# Fitting a Minibinder to a Type III Secretion Chaperone

A protein surface that mixes nonpolar side chains, acidic groups and exposed backbone poses a chemical problem: a binder must cover the greasy parts without leaving polar groups buried and unpaired. The target here, a type III secretion system chaperone from a Parachlamydiaceae bacterium, presents such a surface where a helix lies beside strands.

Target sequence: MLEKLIENLIPDMELGNTKLASEVPGTYAIPLDDGLTVLISEIPNGISLKCSVAPYPKVHEEIFSTQAMLGNLFGQGTRGATLGLSNDGNTLTLTQIIDYNIDYKEFKELLEDFINAVDFWRDEALNHK

Starting binder, 93 residues: SRAERIGRILAKAPASLKGLVFNALMEAYIYFNDEQYAPRLERFLDALGAAKDDDEIIRVVEEILIALREAGVDDGSFDIDELLREARRLRRR

In silico complex, binder last:
Amino acid sequence: MLEKLIENLIPDMELGNTKLASEVPGTYAIPLDDGLTVLISEIPNGISLKCSVAPYPKVHEEIFSTQAMLGNLFGQGTRGATLGLSNDGNTLTLTQIIDYNIDYKEFKELLEDFINAVDFWRDEALNHK
Amino acid sequence: SRAERIGRILAKAPASLKGLVFNALMEAYIYFNDEQYAPRLERFLDALGAAKDDDEIIRVVEEILIALREAGVDDGSFDIDELLREARRLRRR
């Protein structure tokens, strides 16, 4: 149950007074230090983590896109998370699907790994500006 | 390399199609990059590289997405049926 996982997450990530429930049912918004937001949603096959990471680089786009493909294939500290692009082509996204049958300890570890991947790809995209 | 070919294709993709092409190729690269499926991925990349207009690009992307669905790709970071609906929407005139 995602609601219970989120309730346990609040003290561990010091989210006490933060409004986490979104206007979309079953979706929670977790703020990150740099102004980014992780959306955590219940889905039929488990839990979805999603973040809009950075603008898609327009300078050296070919080089960045090549690195993105290689990074996803090798899972460089981002095992299970995949880069995508918004429909308008302007925003890099990172998405991870978590098996629904997960306990809180594993959920927290996966979320922390996902946040590290967000930081990594944000830095990579911004370095190719 | 295959990743470099994909990077070139993405850099050349029309702005209106870039999201669709990126997401389809990312999923295809992850799933079809092993030895068993690599010839199929190469054929898709050849077709995208040869595409002369938006309709040809979208048609190849639809073929990629159908191939992914037939291969049982179900738990990816992308909703393949949603990507197919988007591709078909972009082809509507």

All structures and effects described here are computed predictions, not measurements.

Initially, the binder's first helix lies along the target helix, its second reaches both helix and strand, and a distant loop rests on the strand. Each candidate makes one or more swaps in the incumbent, the best design so far. Swaps carry forward only when the candidate improves on it.

## 1. K18Y/F22L

The predicted consequence of K18Y/F22L is greatly weakened binding. In the incumbent, binder Lys18 lies against target Tyr56 and forms a salt bridge with Glu61, while binder Phe22 covers target Tyr56, Gly84 and Leu85. The variant cannot be placed reliably, and this pair alone cannot show which swap is responsible.

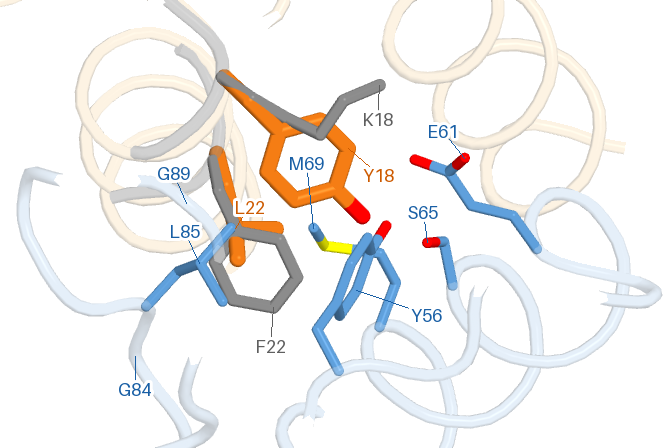
K18Y/F22L laid onto the earlier pose near target Tyr56, Glu61 and Leu85, with old side chains gray, new ones orange and target residues blue. Here and below, any dashes link polar atoms that lie close in one sampled model; only those that persist from model to model count as bonds in the text.

## 2. S77P

With S77P, the binder is predicted to bind about as tightly as the incumbent. Binder Ser77 hydrogen-bonds to target Thr82; proline gives up that bond but rests against both Thr82 and Thr95. Binder Asp75 also comes near the like-charged target Asp99, so gains and costs may cancel.

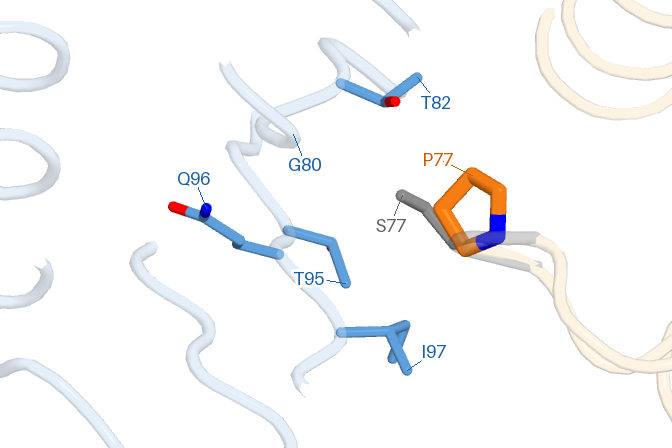
S77P beside target Thr82 and Thr95.

## 3. D75P

In the model, D75P renders the binder no more or less sticky toward the target. Either residue merely grazes target Ile97, and a lost contact between binder Ala11 and target Glu61 carries no evident cost.

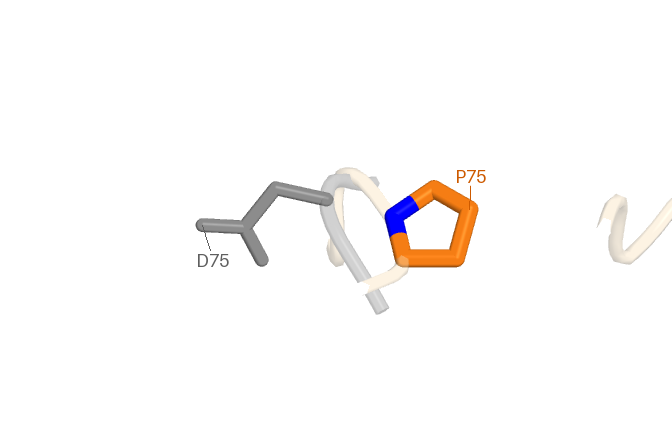
D75P, with no target residue close enough to be drawn.

## 4. D75W

With D75W present, the binder's hold is expected to stay about the same. Tryptophan, like aspartate, only brushes target Ile97. A large ring presumably offers little unless it finds a surface to cover.

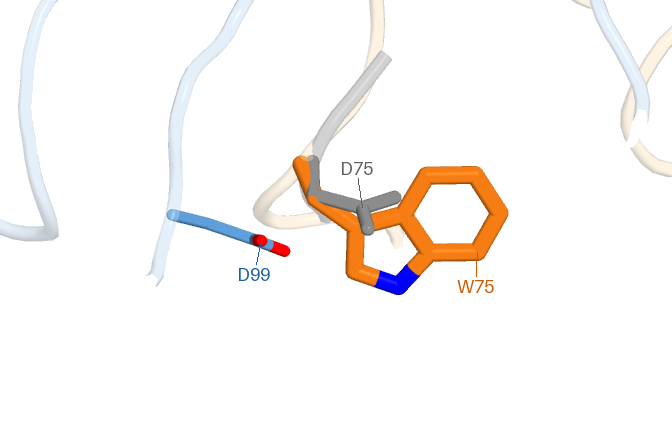
D75W with target Asp99.

## 5. K18Y

When K18Y is modeled alone, the complex is severely destabilized, and no dependable binding geometry emerges. This swap is therefore damaging even with binder Phe22 intact. Tyrosine cannot replace lysine's salt bridge to target Glu61, and its rigid ring may also fit poorly beside target Tyr56.

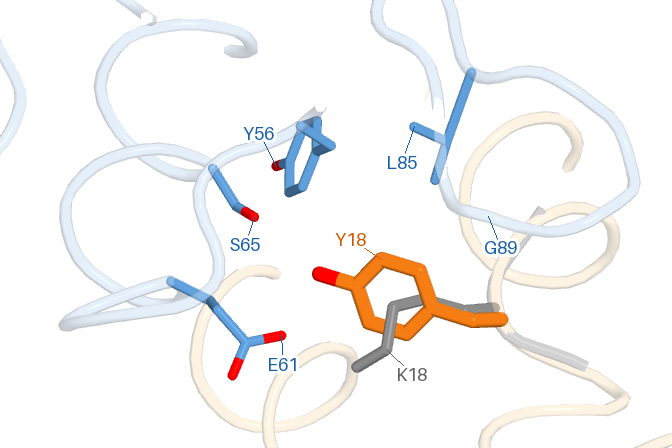
K18Y near target Tyr56 and Glu61.

## 6. F22R

Predicted binding by the F22R variant trails far behind that of the incumbent. There is no trustworthy pose to inspect, but arginine would bring a charge to the patch that phenylalanine covers at target Tyr56, Gly84 and Leu85. Stripping water from that charge is probably costly.

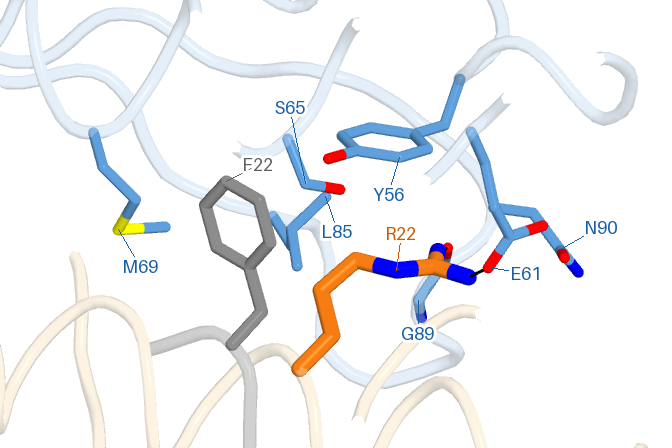
F22R near target Tyr56, Met69 and Leu85.

## 7. F22H/S77T

The computed consequence of F22H/S77T is weakened binding. Binder His22 still meets target Gly84 and Leu85 but loses Tyr56, while binder Thr77 touches target Thr82 without serine's hydrogen bond. Binder Lys18 also stops packing against target Glu61. The smaller, more polar ring is a plausible cause, although neither swap is isolated.

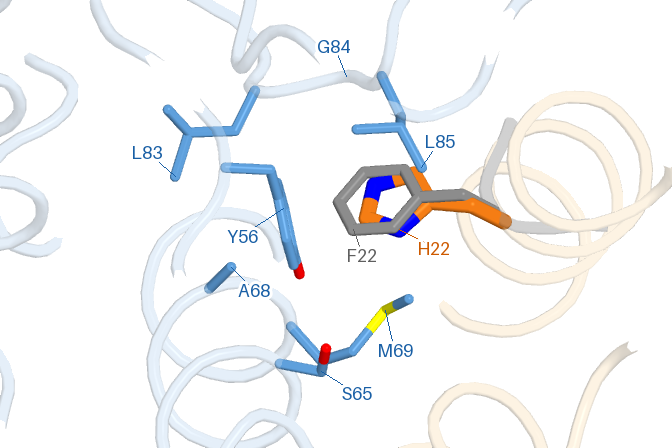
F22H near target Tyr56, Gly84 and Leu85.

## 8. A3R/I6V

With A3R/I6V, the binder is predicted to bind more loosely. Binder Arg3 keeps alanine's contact with target Leu70 and adds Thr66, and the shortened side chain at binder position 6 still reaches target Met69. Farther away, packing is lost between binder Lys18 and target Glu61, and between binder Met26 and target Asn72. Together, these first-helix swaps may disturb how the second helix sits.

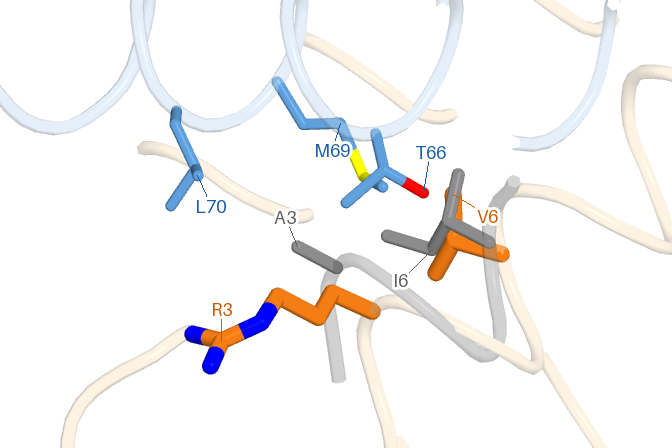
A3R/I6V beside target Thr66, Met69 and Leu70.

## 9. N23L

In the model, N23L renders the binder far less sticky, leaving its position on the target uncertain. Binder Asn23 hydrogen-bonds to the backbone of target Leu85. Leucine is similar in size but has no polar side-chain group, so it would probably leave that piece of strand without a partner.

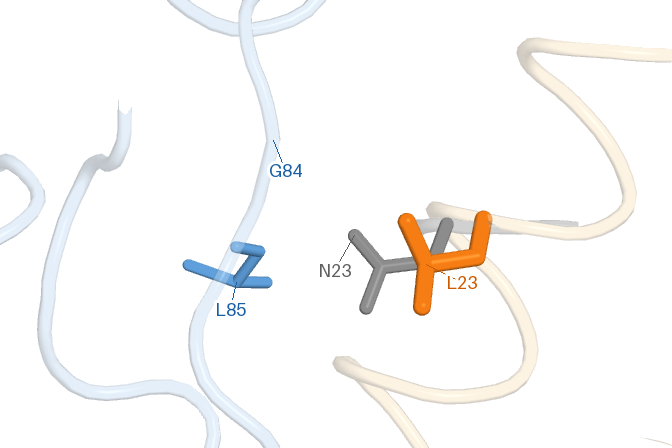
N23L beside target Gly84 and Leu85.

## 10. D75N/S77P

Provided D75N/S77P is present, the binder's hold is expected to tighten. Binder Pro77 again lies against target Thr82 and Thr95, and binder Asn75 skims target Ile43, Asn45 and Ile97. Binder Met26 loses its contact with target Ala68.

Candidate 2 supplies a useful comparison: proline alone brings no gain and leaves binder Asp75 near target Asp99. A neutral amide may remove that repulsion and let the proline's packing pay off, although D75N is not tested alone. Both swaps carry forward in the new incumbent.

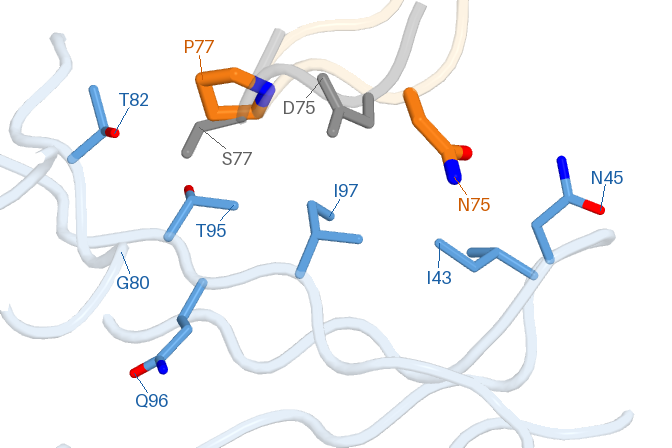
D75N/S77P near target Ile43, Asn45, Thr82, Thr95 and Ile97.

## 11. R8L/G76W

When R8L/G76W is modeled, the stability of the complex is essentially unaffected. Binder Leu8 stays against target Glu62 but forfeits arginine's salt bridge, and binder Trp76 hardly reaches target Ile97, much like glycine. New packing of binder Met26 against target Leu83, and of binder Asn75 against target Ile97, may offset the loss.

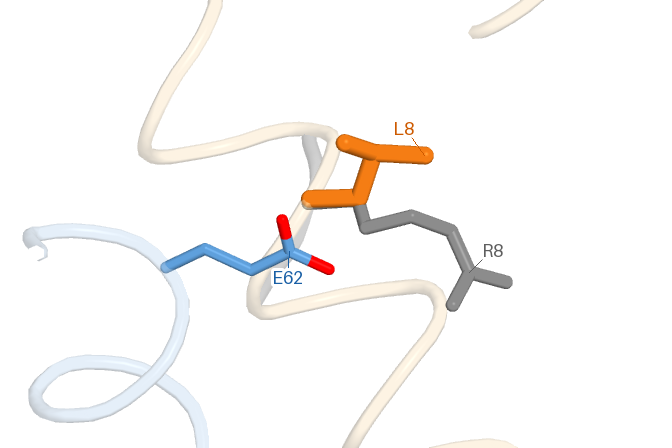
R8L beside target Glu62.

## 12. E4S/Y29F

Predicted binding by the E4S/Y29F variant resembles that of the incumbent. Serine at binder position 4 largely withdraws from target Thr66, while binder Phe29 keeps tyrosine's contacts with target Met69 and Leu73. Binder Met26 regains target Ala68. Neither the glutamate nor the tyrosine hydroxyl appears essential.

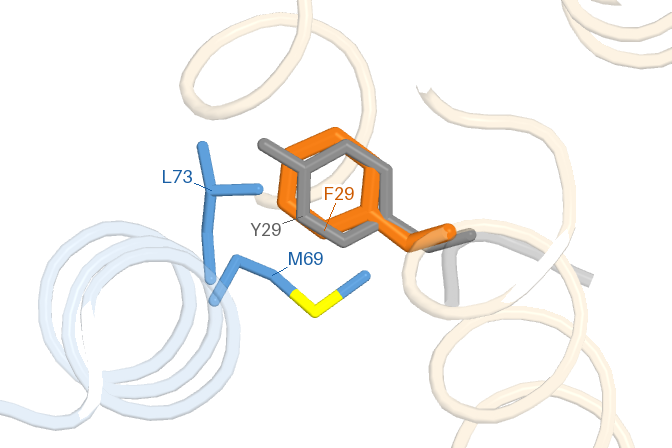
Y29F beside target Met69 and Leu73.

## 13. A11K/N23V

The predicted consequence of A11K/N23V is weakened binding. Binder Val23 cannot make asparagine's hydrogen bond to the target Leu85 backbone, and binder Lys11 touches target Glu62 but no longer Glu61. Binder Arg8 loses its salt bridge and binder Leu10 leaves target Ser65, although binder Lys18 gains target Tyr56. The missing hydrogen bond echoes candidate 9, but either swap could contribute.

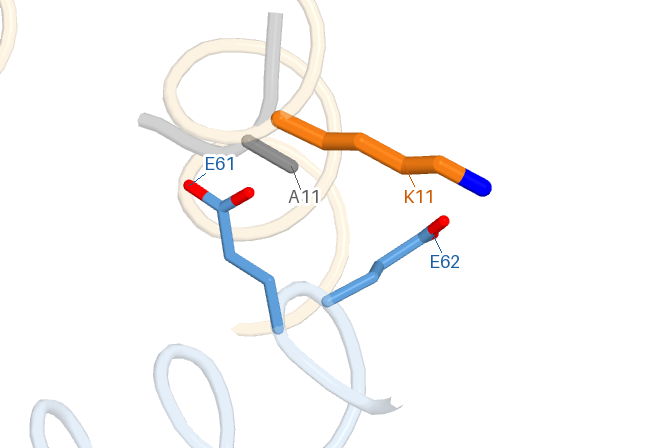
A11K beside target Glu61 and Glu62.

## 14. Y29F

With Y29F alone, the binder is predicted to bind much like the incumbent. The ring stays on target Met69 but loses Leu73, while binder Met26 regains target Ala68. The hydroxyl again seems dispensable.

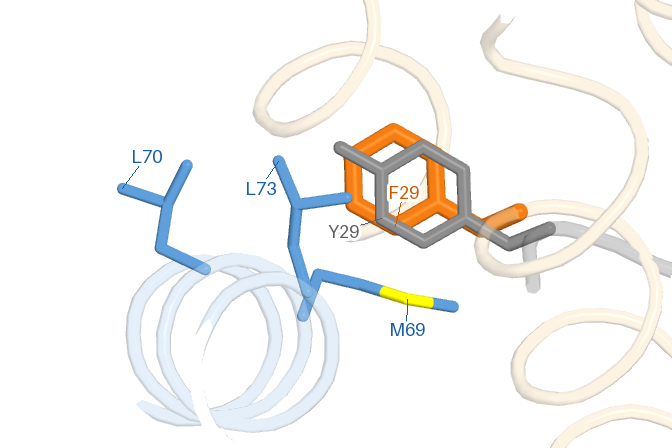
Y29F near target Met69, Leu70 and Leu73.

## 15. A11Y

In the model, A11Y renders the binder less sticky. Tyrosine touches target Glu61 and Glu62 just as alanine does, so the contacts do not explain the decline. One possibility is that a bulky ring crowds these carboxylates or screens them from water.

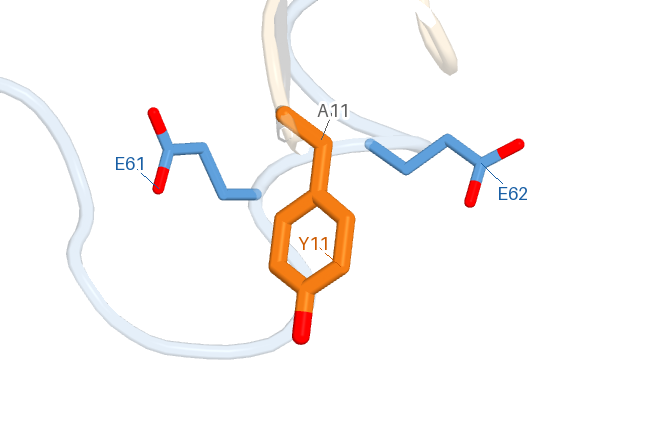
A11Y beside target Glu61 and Glu62.

## 16. A11G/F22M

With A11G/F22M present, the binder's hold is expected to loosen greatly. Binder Met22 retains target Tyr56, Gly84 and Leu85 but misses Met69, which phenylalanine reaches in this incumbent. Binder Gly11 keeps only a glancing contact with target Glu61, and the salt bridge from binder Arg8 to target Glu62 disappears. Glycine may destabilize the helix, and methionine may substitute poorly for a flat ring; their shares cannot be separated.

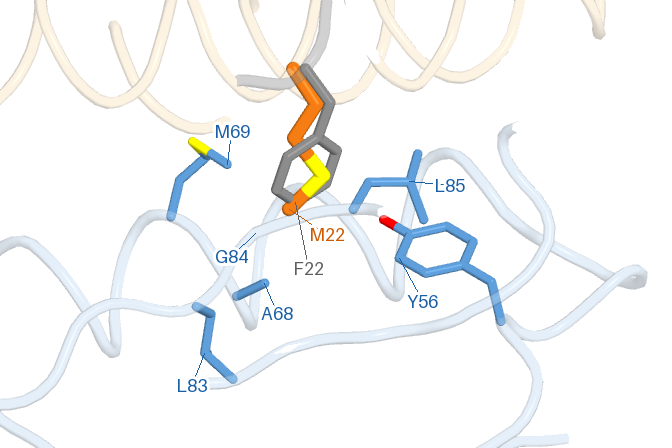
F22M near target Tyr56, Met69, Gly84 and Leu85.

## 17. A15M/F22Q

When A15M/F22Q is modeled, the complex is strongly destabilized and has no reliable arrangement. Binder Ala15 only grazes target Asp88, whereas binder Phe22 spans the target's helix and strand. Replacing that ring with a polar amide is the likelier cause, given the other results at this position, but the added bulk of methionine may also matter.

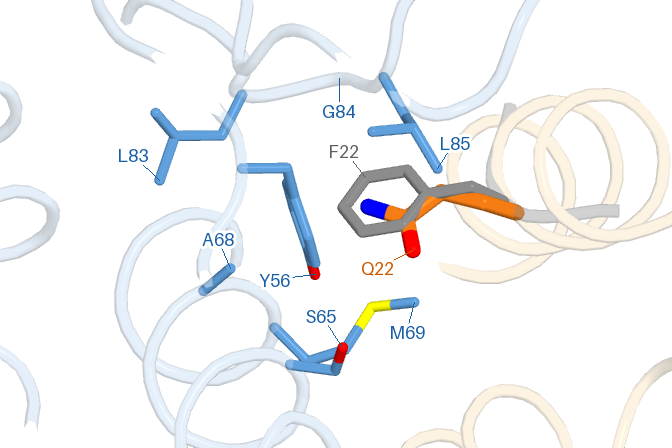
F22Q near target Tyr56, Met69, Gly84 and Leu85.

## 18. M26A

Predicted binding by the M26A variant far surpasses that of the incumbent. Binder Met26 contacts target Met69, Asn72 and Thr82; alanine keeps only Met69, while binder Ile30 now settles against target Asn72. The gain comes despite the loss of binder Arg8's salt bridge and binder Ala11's contact with target Glu61.

A reasonable inference is that methionine holds the surfaces apart and alanine lets the second helix seat better. A side chain can touch many neighbors and still be too large. This candidate becomes the incumbent.

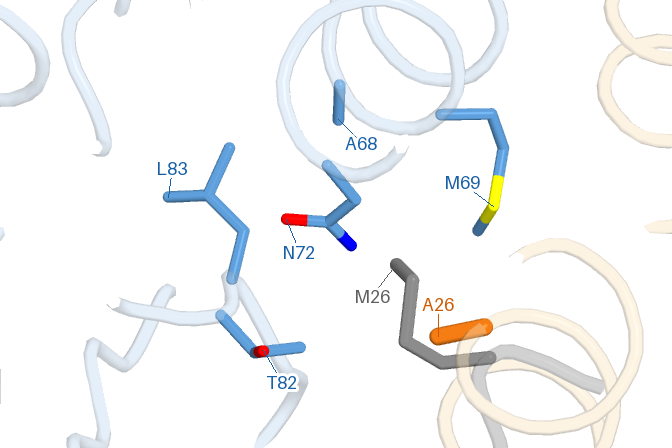
M26A near target Met69, Asn72 and Thr82.

## 19. Y29F

The computed consequence of Y29F in this background is preserved binding. Phenylalanine keeps target Met69 and Leu73 and adds Leu70, yet the extra contact brings no clear benefit, so binder Tyr29 stays.

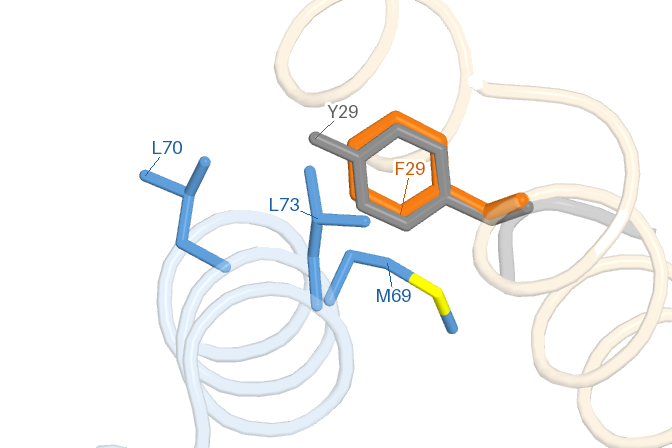
Y29F beside target Met69, Leu70 and Leu73.

## What the target wants from a binder

The best design carries M26A/D75N/S77P. It is predicted to bind far better than the starting design, and its interface is modeled with confidence.

Final sequence: SRAERIGRILAKAPASLKGLVFNALAEAYIYFNDEQYAPRLERFLDALGAAKDDDEIIRVVEEILIALREAGVDNGPFDIDELLREARRLRRR

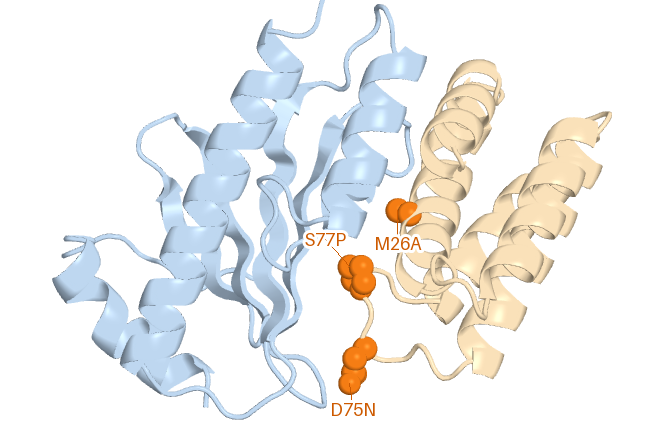
The final complex, with the target pale blue, the binder pale orange and the side chains changed by M26A/D75N/S77P as orange spheres.

The predictions favor an interface built around the binder's second helix. There, Lys18 supplies a positive charge for target Glu61, binder Phe22 lays a nonpolar ring across target Tyr56, Met69, Gly84 and Leu85, and binder Asn23 hydrogen-bonds to the Leu85 backbone. Binder position 26 does much better with small alanine than with methionine, while position 29 accepts either tyrosine or phenylalanine against target Met69 and Leu73.

In the binder's loop, the favored combination is Pro77, against target Thr82 and Thr95, with a neutral asparagine at binder position 75, which hydrogen-bonds to target Asp99 in the final model. On the binder's first helix, alanine remains preferred at position 11, while positions 4 and 8 appear more tolerant.

The predictions argue against tyrosine at binder positions 11 and 18, charged or polar replacements for Phe22, and nonpolar replacements for Asn23. Tryptophan at the fringe of the interface earns no evident gain. Overall, they favor a close fit with well-matched polar groups over added bulk.